# Fitting an antibody to a monooxygenase, from heavy Val101 to light Phe95 and their neighbors

A histidine sits at the end of a helix on our target, an antibiotic biosynthesis monooxygenase from a Deltaproteobacteria bacterium. Past it, the chain turns through a short loop into a strand, and an antibody Fv is modelled across all three features. Every structure and binding effect here is evaluated in silico, not measured.

The target sequence: MALTKIIIERKIKPGMENEFKRLMQEVLSRAVHSDGFISGETLQSVDDPTLYVTISQWKDISFWNDWVNSTERKKRQEEYERILSEPTRILALRYE

The starting Fv: VH: QVQLVQSGAEVKKPGASVKVSCKVSGYTDTKYYMHWVRQAPGKGLEWMGGFNVGSDPRIYAQKFQGRVTMTEDTSTDTAYMELSSLRSEDTAVYYCATQEVSTRDSDYEQPWGQGTLVTVSS VL: QSVVTQPPSVSAAPGQKVTISCSGSSSNSGYYFVSWYQQLPGTAPKLLIYDNDRRASGIPDRFSGSKSGTSATLGITGLQTGDEADYYCGTYDYFYKTSVFGGGTKLTVL

This is the structural model for those sequences.
């Protein structure tokens, strides 16, 4: 089992900030109950206020894969894509 | 069974500081959220702040920003809340409460400590 | 941050149903989750409901929660004299990781 860090970049359409925060609330309220979840935070870019980055930590990649492929998470991802100016970017990383 | 045991009651003078401890036992995984809440006599609950144990940052309620510090010692499973520049209106019972990370909905609960009375009097 | 308001007291007879409201100021950035707590005299609060409508472990189904917009409700059916307590709503914002409690509601079972 290798500790896994997930980086998610989302660039939202101007004016969609409240909808984005609503979706984040719904996702985060479920992620914290997911097996293998350790921590998460969402940060806004200093240089581009429409860019948000979520950094989360999981016990290993299999727990992230179970979460990201869950029915609820997929539904929320479809909702995100409608308010983004670019497709979501996801990096799954491990410590060396 | 998860237990939160807080330090004993304290009497302080205005302008002093108090540091309340909360020892957590019974988690098999040390990943949990810690919240601090106070209740003045005859009054309601007031959230002071919280954090994910073992990681940063700390989030403090705006009312307490600059006066409160929340720390932990993960080697002893003990969290601390320190409130400085005490005033008489800080007289309250101070509670710690936790929730385990990754808890399924069917097992979700939020254990609370027994409370620590802090009395601020001249 | 969120500001939430509760009635100071409610009452009902044993066996009856009671509801306790928790009303937010409009638009607290559009969204937050509500929890409900029971505080029996001389004891620490106990979580009843989290995330608007989910019961905590061990809480009987006669306790229920709901939320619509900025208005949330705790429902208690089959009232028992042991339900006489103070009840608090609390908000939680998973994005900013902040919380606010309502002022509390004293339930009297007559």
């Amino acid at each position: 089992m290798a500790l896994t860090k997930i980086i998610i970049e989302r660039k939202i359409k101007p004016g969609m900030e409240n909808e984005f925060k609503r979706l984040m609330q719904e996702v985060l309220s479920r992620a914290v109950h997911s097996d293998g979840f350790i921590s998460g935070e969402t940060l806004q870019s200093v240089d581009d206020p429409t860019l948000y980055v979520t950094i989360s930590q999981w016990k290993d990649i299999s727990f992230w894969n179970d979460w990201v492929n869950s029915t609820e998470r997929k539904k929320r991802q479809e909702e995100y894509e409608r308010i983004l100016s670019e497709p979501t970017r996801i990096l799954a990383l491990r410590y060396e | 069974q998860v237990q939160l045991v807080q330090s004993g009651a304290e009497v302080k003078k205005p302008g002093a500081s108090v540091k309340v401890s909360c020892k957590v036992s019974g988690y098999t995984d040390t990943k949990y959220y810690m919240h601090w809440v106070r209740q003045a006599p005859g009054k309601g609950l007031e959230w002071m702040g919280g954090f994910n144990v073992g990681s940063d940052p700390r989030i403090y309620a705006q009312k307490f920003q600059g006066r409160v510090t929340m720390t932990e010692d993960t080697s002893t499973d003990t969290a601390y809340m320190e409130l400085s520049s005490l005033r008489s209106e800080d007289t309250a019972v101070y509670y710690c409460a936790t929730q385990e990370v990754s808890t399924r909905d069917s097992d979700y609960e939020q254990p609370w400590g027994q409370g620590t009375l802090v009395t601020v009097s001249s | 941050q969120s500001v939430v308001t509760q009635p100071p007291s409610v009452s009902a007879a044993p066996g009856q149903k009671v509801t306790i409201s928790c009303s937010g100021s409009s638009s607290n950035s559009g969204y937050y989750f509500v929890s409900w707590y029971q505080q029996l005299p001389g004891t620490a609060p106990k979580l009843l409901i989290y995330d608007n409508d989910r019961r905590a472990s061990g809480i009987p189904d006669r306790f229920s929660g709901s939320k619509s917009g900025t208005s949330a409700t705790l429902g208690i059916t089959g009232l028992q004299t042991g339900d006489e307590a103070d009840y608090y709503c609390g908000t939680y914002d998973y994005f900013y990781k902040t919380s606010v409690f309502g002022g509390g509601t004293k339930l009297t079972v007559l």

Numbering runs sequentially along each chain, with no antibody scheme. Antibody residues are marked heavy or light, and all others, including that histidine, His33, belong to the target. Each mutant is built on and compared with the baseline, the best design so far.

## Heavy Val101 to Tyr, light Tyr96 to Gln, light Lys97 to His

What happens when both CDR3 loops change together? Heavy Val101 rests against Phe37 and Ile38, light Tyr96 hydrogen-bonds to Lys21, and light Lys97 bonds to the Gly40 backbone.

The mutant underperforms badly in silico. The model cannot place it with confidence, so no single substitution can be blamed.

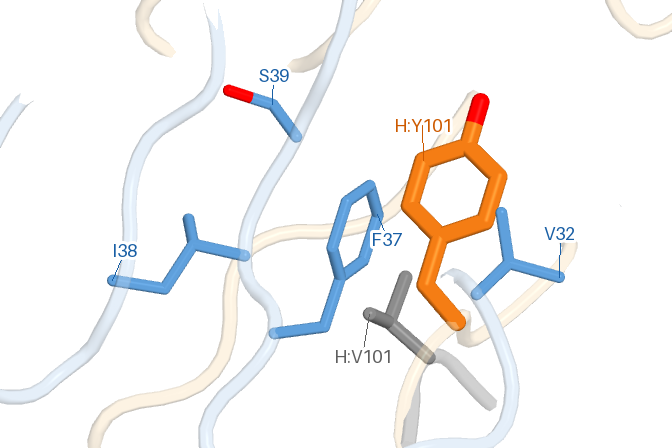
Heavy Val101 to Tyr near Val32, Phe37, Ile38 and Ser39, with the old side chain gray, the new one orange and target residues blue. In every panel, a dashed line is a polar contact in that particular model; the discussion ignores those that don't recur across predictions.

## Light Ser99 to Leu

Does a residue without a steady target contact matter? Light Ser99, in CDR-L3, is one.

Leucine is predicted to be highly advantageous and joins the baseline. It makes no steady contact either, but light Ser29 now meets Lys21 and bonds to Gln25. A backbone bond to Gln25 appears at light Tyr31, while that of light Phe95 disappears. The leucine may act indirectly, by resettling the light-chain loops.

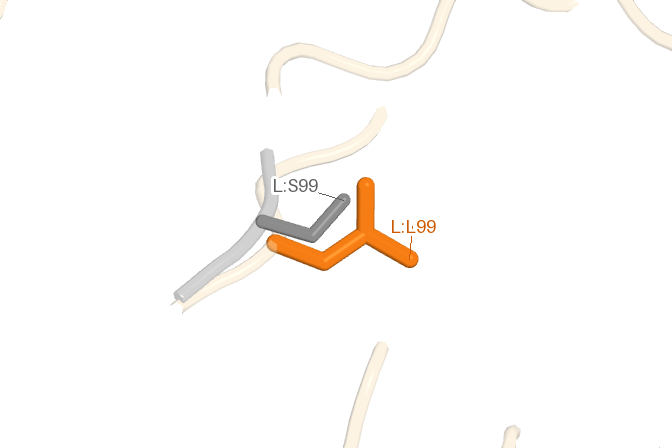
Light Ser99 to Leu, with no target residue close enough to draw.

## Light Tyr92 to Phe

How much does one hydroxyl count? Light Tyr92, in CDR-L3, only grazes Gln25.

Removing it is predicted to be severely damaging. Phenylalanine still grazes Gln25, but CDR-H3 loses backbone bonds to Val32 and His33 and a salt bridge to Arg30. Despite new contacts elsewhere, the effect seems to be an unfavorable shift in the fit.

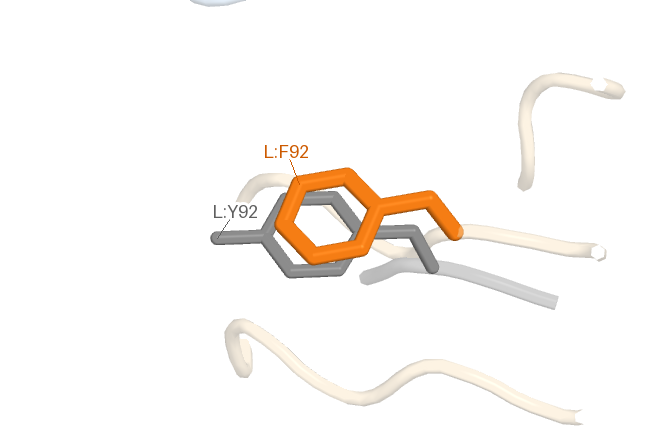
Light Tyr92 to Phe, with no target residue in drawing range.

## Heavy Ser102 to Arg, light Tyr32 to Gln, light Tyr50 to His

How do these polar replacements fare? Heavy Ser102 pairs its backbone with that of Val32, light Tyr32 brushes Gln25, and light Tyr50, in the framework, leans on His33.

This mutant falls far below the baseline in silico and has no reliable pose. Arginine may crowd the target loop, though its effect is not isolated.

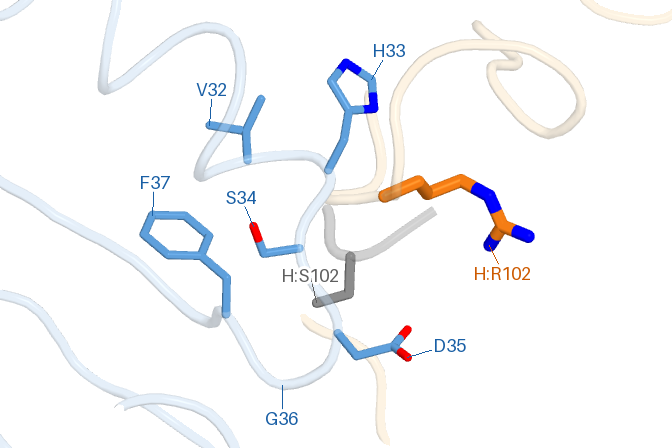
Heavy Ser102 to Arg, overlaid on the baseline pose beside Val32 through Phe37.

## Light Lys97 to Leu

Can a hydrophobic side chain replace a backbone-binding amine? Light Lys97 hydrogen-bonds to Gly40.

The predicted damage is large. Leucine cannot donate that bond and finds no steady contact, probably leaving nothing to compensate in this baseline.

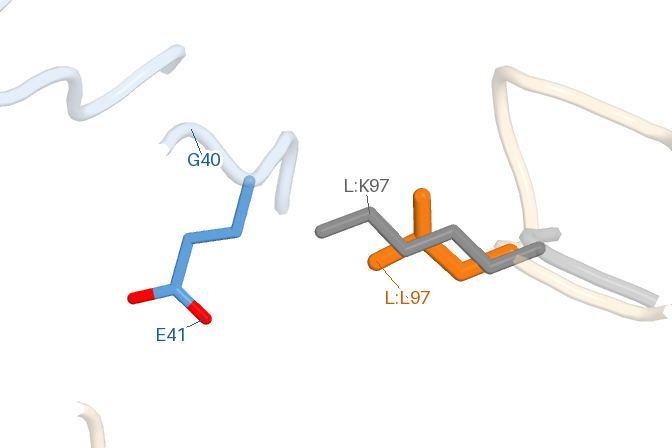
Light Lys97 to Leu beside Gly40 and Glu41.

## Heavy Asp56 to Asn, heavy Tyr108 to Phe, light Tyr31 to Phe

What comes of removing a charge and two hydroxyls? Heavy Asp56 lies near the like-charged Glu41, and heavy Tyr108 touches His33. Light Tyr31 lies against Arg22, Gln25 and Glu26, hydrogen-bonding to the latter two.

In silico, the trio underperforms by a wide margin. Heavy Phe108 still touches His33, but heavy Asn56 and light Phe31 make no lasting contact, and light Ser29 releases the helix. That weakened helix contact is a plausible cause.

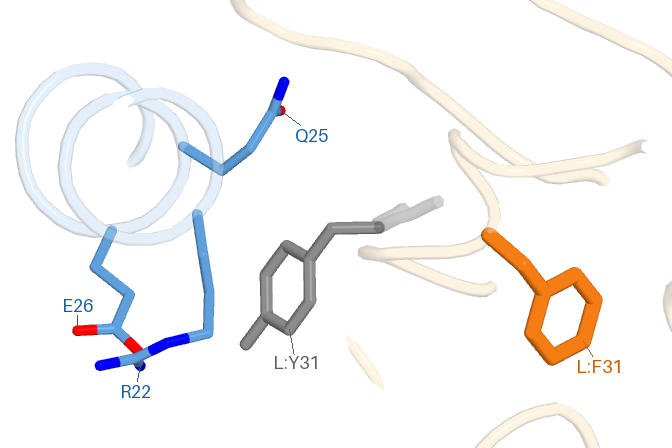
Light Tyr31 to Phe near Arg22, Gln25 and Glu26.

## Heavy Asp56 to Gly

What if only that acid changes? Heavy Asp56, in CDR-H2, faces possible repulsion from Glu41.

Glycine is predicted to be very damaging, and no dependable pose emerges. Charge repulsion cannot explain this; perhaps the aspartate helps shape its own loop.

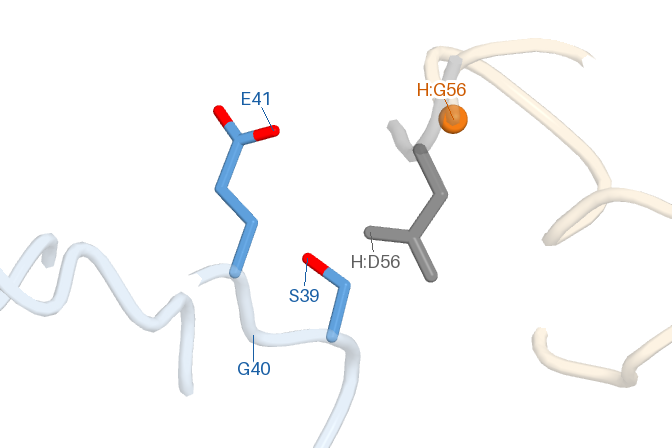
Heavy Asp56 to Gly, overlaid on the baseline pose near Ser39, Gly40 and Glu41.

## Heavy Asn52 to Phe, light Tyr92 to Phe, light Lys97 to Leu

How do two familiar substitutions behave with a new partner? Heavy Asn52, in CDR-H2, skims Ile38 and Ser39, light Tyr92 grazes Gln25, and light Lys97 bonds to Gly40.

The combination outperforms the baseline in silico, and all three carry forward. Heavy Phe52 covers Phe37, Ser39 and Gly40, heavy Pro57 reaches Glu41, and light Asp51 bonds to His33, although the Arg30 salt bridge goes. Light Phe92 and light Leu97 make only glancing contact. Both were damaging alone, which suggests that the ring lying on the strand changes their context, but heavy Phe52 is not tested separately.

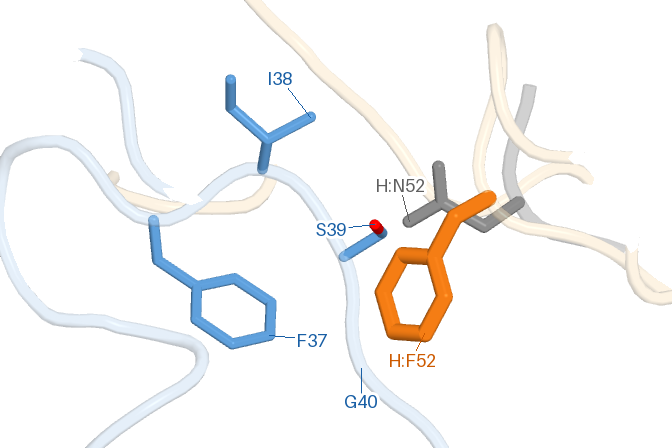
Heavy Asn52 to Phe beside Phe37, Ile38, Ser39 and Gly40.

## Heavy Ser102 to Gly

What does this CDR-H3 side chain contribute? Besides its backbone pairing with Val32, heavy Ser102 touches Asp35 and bonds to the Phe37 backbone.

Glycine is predicted to be advantageous and enters the baseline. It pairs backbones with both Val32 and Gly36, heavy Arg104 does likewise with His33, and heavy Asp29 gains a salt bridge to Lys59. Heavy Tyr108 leaves His33. Losing the side chain probably lets the two main chains fit more closely.

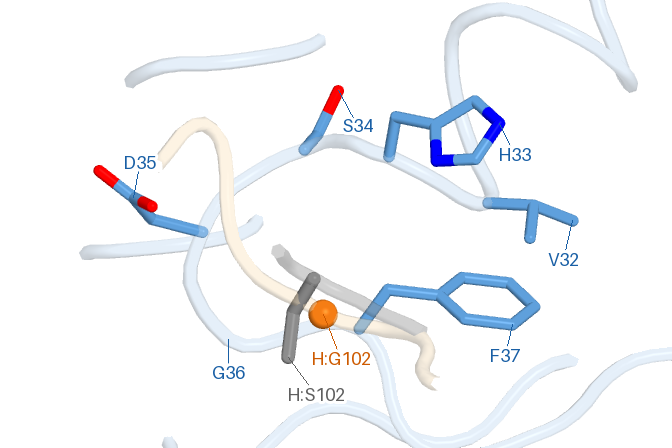
Heavy Ser102 to Gly alongside Val32 through Phe37.

## Light Tyr94 to Trp

How does a larger ring suit the helix? Light Tyr94 lies across Leu28, Ser29 and Val32, with its backbone bonded to Gln25.

Tryptophan underperforms in silico. It keeps those contacts, but light Asp51 loses its bond to His33, so the added bulk may disturb its neighbors without gaining anything.

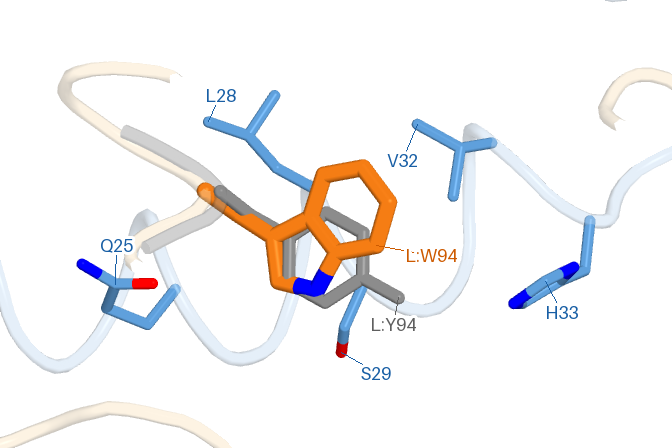
Light Tyr94 to Trp near Gln25, Leu28, Ser29, Val32 and His33.

## Heavy Phe52 to Trp, light Tyr94 to Glu, light Tyr96 to Arg

What if one ring grows and two become charges? Heavy Phe52 covers the strand at Ser39 and Gly40, light Tyr94 covers Leu28 and Val32, and light Tyr96 contacts and bonds to Lys21.

The mutant is predicted to be heavily damaging, with no trustworthy pose. Glutamate on a hydrophobic patch and arginine beside Lys21 are both suspects.

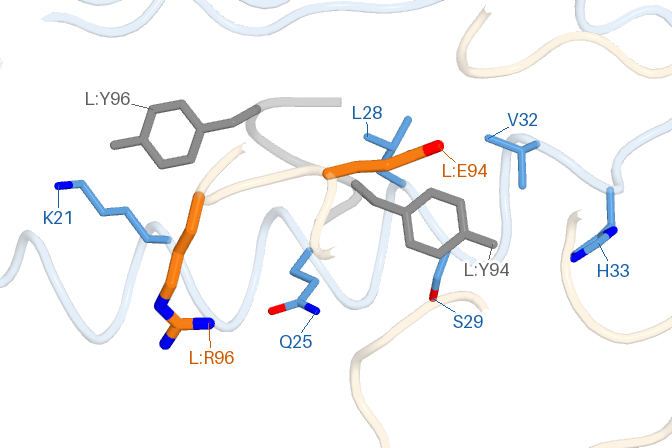
Light Tyr94 to Glu and light Tyr96 to Arg near Lys21, Gln25, Leu28, Val32 and His33.

## Heavy Arg104 to Lys

Are two basic residues interchangeable here? Heavy Arg104 bonds through its backbone to His33 and Asp35 and rests against the latter.

Lysine is predicted to be tolerated, with no real gain, so arginine stays. The local contacts survive, probably because the bonds use the main chain, though heavy Asp29 loses its Lys59 salt bridge.

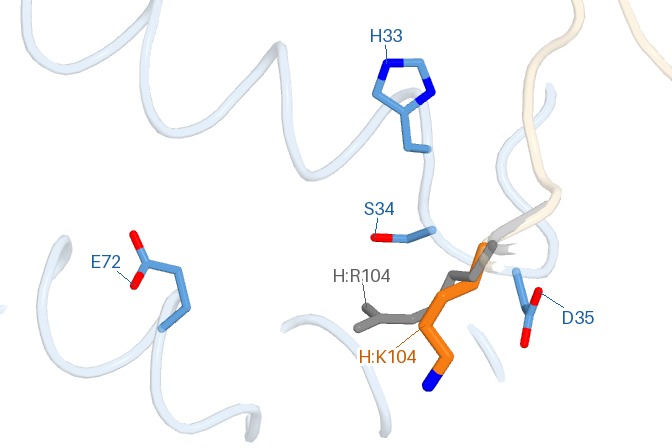
Heavy Arg104 to Lys near His33, Ser34, Asp35 and Glu72.

## Light Ser29 to Ala

What is this small CDR-L1 residue worth? Light Ser29 touches Lys21.

Alanine underperforms drastically in silico, and the pose becomes uncertain. One modest contact hardly explains that; the hydroxyl may support the loop itself.

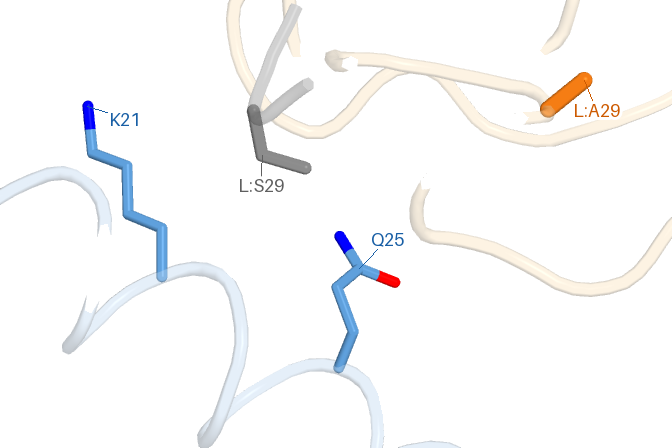
Light Ser29 to Ala, overlaid on the baseline pose near Lys21 and Gln25.

## Heavy Phe52 to Leu, light Ser29 to Gly, light Phe95 to Gln

How does the interface respond to smaller side chains? Heavy Phe52 lies on the strand and light Ser29 on Lys21. Light Phe95 sits between helix and strand, among Phe20, Lys21, Met24, Leu28, Thr42 and Tyr52.

Together they are predicted to be strongly damaging. Heavy Leu52 only skims the strand, and light Gly29 loses contact. Light Gln95 bonds to the Thr42 backbone but keeps only Met24 and Thr42 as packing partners. Lost packing at several sites likely outweighs the new bond.

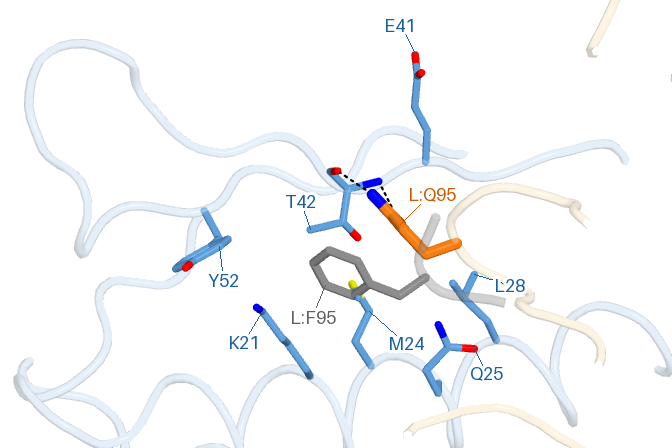
Light Phe95 to Gln among Lys21, Met24, Leu28, Thr42 and Tyr52.

## Heavy Lys31 to Leu, heavy Arg104 to Lys, light Phe95 to Val

What do two aliphatic residues and a basic swap do? Heavy Lys31 touches Ile38, heavy Arg104 holds His33 and Asp35, and light Phe95 occupies its largely hydrophobic pocket.

The set is predicted to be neutral and is not kept. Both heavy positions retain their contacts, while light Val95 touches Met24, Gln25, Leu28 and Thr42. A smaller nonpolar group seems workable here, perhaps helped by heavy Ser55 bonding to Ser39 and light Tyr31 reaching Asn18 and Lys21.

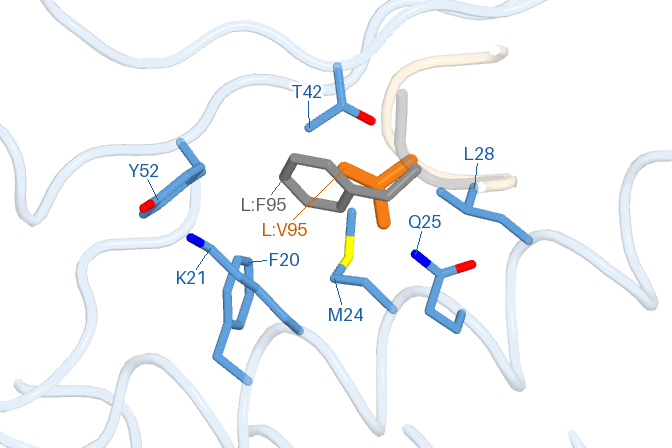
Light Phe95 to Val among Phe20, Met24, Gln25, Leu28, Thr42 and Tyr52.

## Heavy Ser55 to Leu, heavy Tyr108 to Phe, light Phe95 to Tyr

What follows from redistributing hydroxyls? Heavy Ser55 brushes Ser39 and Gln57, heavy Tyr108 has no steady contact, and light Phe95 sits in its pocket.

The mutant underperforms sharply in silico. Heavy Leu55 meets Ser39 and heavy Phe108 meets His33, but light Tyr95 loses Phe20, Leu28 and Tyr52. Its hydroxyl may suit the pocket poorly, though the other substitutions could contribute.

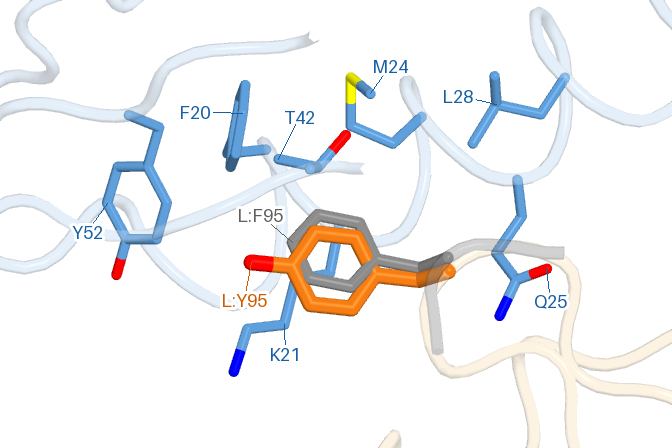
Light Phe95 to Tyr among Phe20, Lys21, Met24, Leu28, Thr42 and Tyr52.

## What the target wants

The best design carries heavy Asn52 to Phe, heavy Ser102 to Gly, light Tyr92 to Phe, light Lys97 to Leu and light Ser99 to Leu. It far outperforms the start in silico, with a confidently modelled interface.

Its sequence: VH: QVQLVQSGAEVKKPGASVKVSCKVSGYTDTKYYMHWVRQAPGKGLEWMGGFFVGSDPRIYAQKFQGRVTMTEDTSTDTAYMELSSLRSEDTAVYYCATQEVGTRDSDYEQPWGQGTLVTVSS VL: QSVVTQPPSVSAAPGQKVTISCSGSSSNSGYYFVSWYQQLPGTAPKLLIYDNDRRASGIPDRFSGSKSGTSATLGITGLQTGDEADYYCGTFDYFYLTLVFGGGTKLTVL

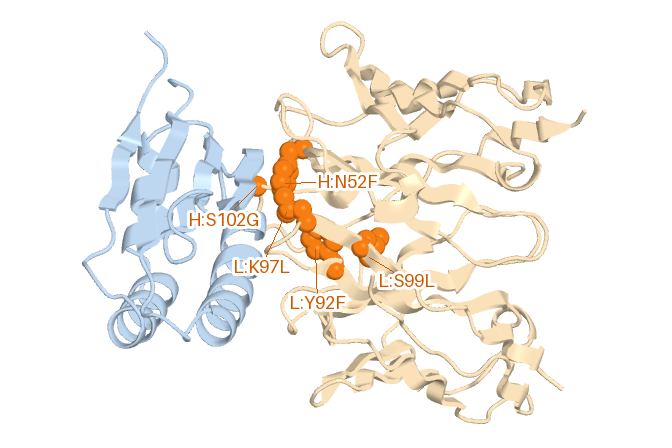
The final complex, with the target pale blue, the antibody pale orange and changed side chains as orange spheres.

On the helix, the predictions favor tyrosine over tryptophan at light 94, across Leu28 and Val32, and a nonpolar residue at light 95, beside Met24. Phenylalanine serves there, and valine is tolerated in combination. Light Asp93 and light Tyr96 supply hydrogen bonds to Gln25 and Lys21.

Around His33, they favor backbone pairing, with glycine at heavy 102 and either arginine or lysine at heavy 104. On the strand, they favor phenylalanine at heavy 52, as part of a set with light Phe92 and light Leu97. Behind the interface, they favor leucine at light 99.

They argue against making either light Tyr92 to Phe or light Lys97 to Leu alone, and against trimming light Ser29 or heavy Asp56, however minor their contacts look. More tentatively, since the evidence comes from combinations, they discourage charge at light 94 and polar groups at light 95.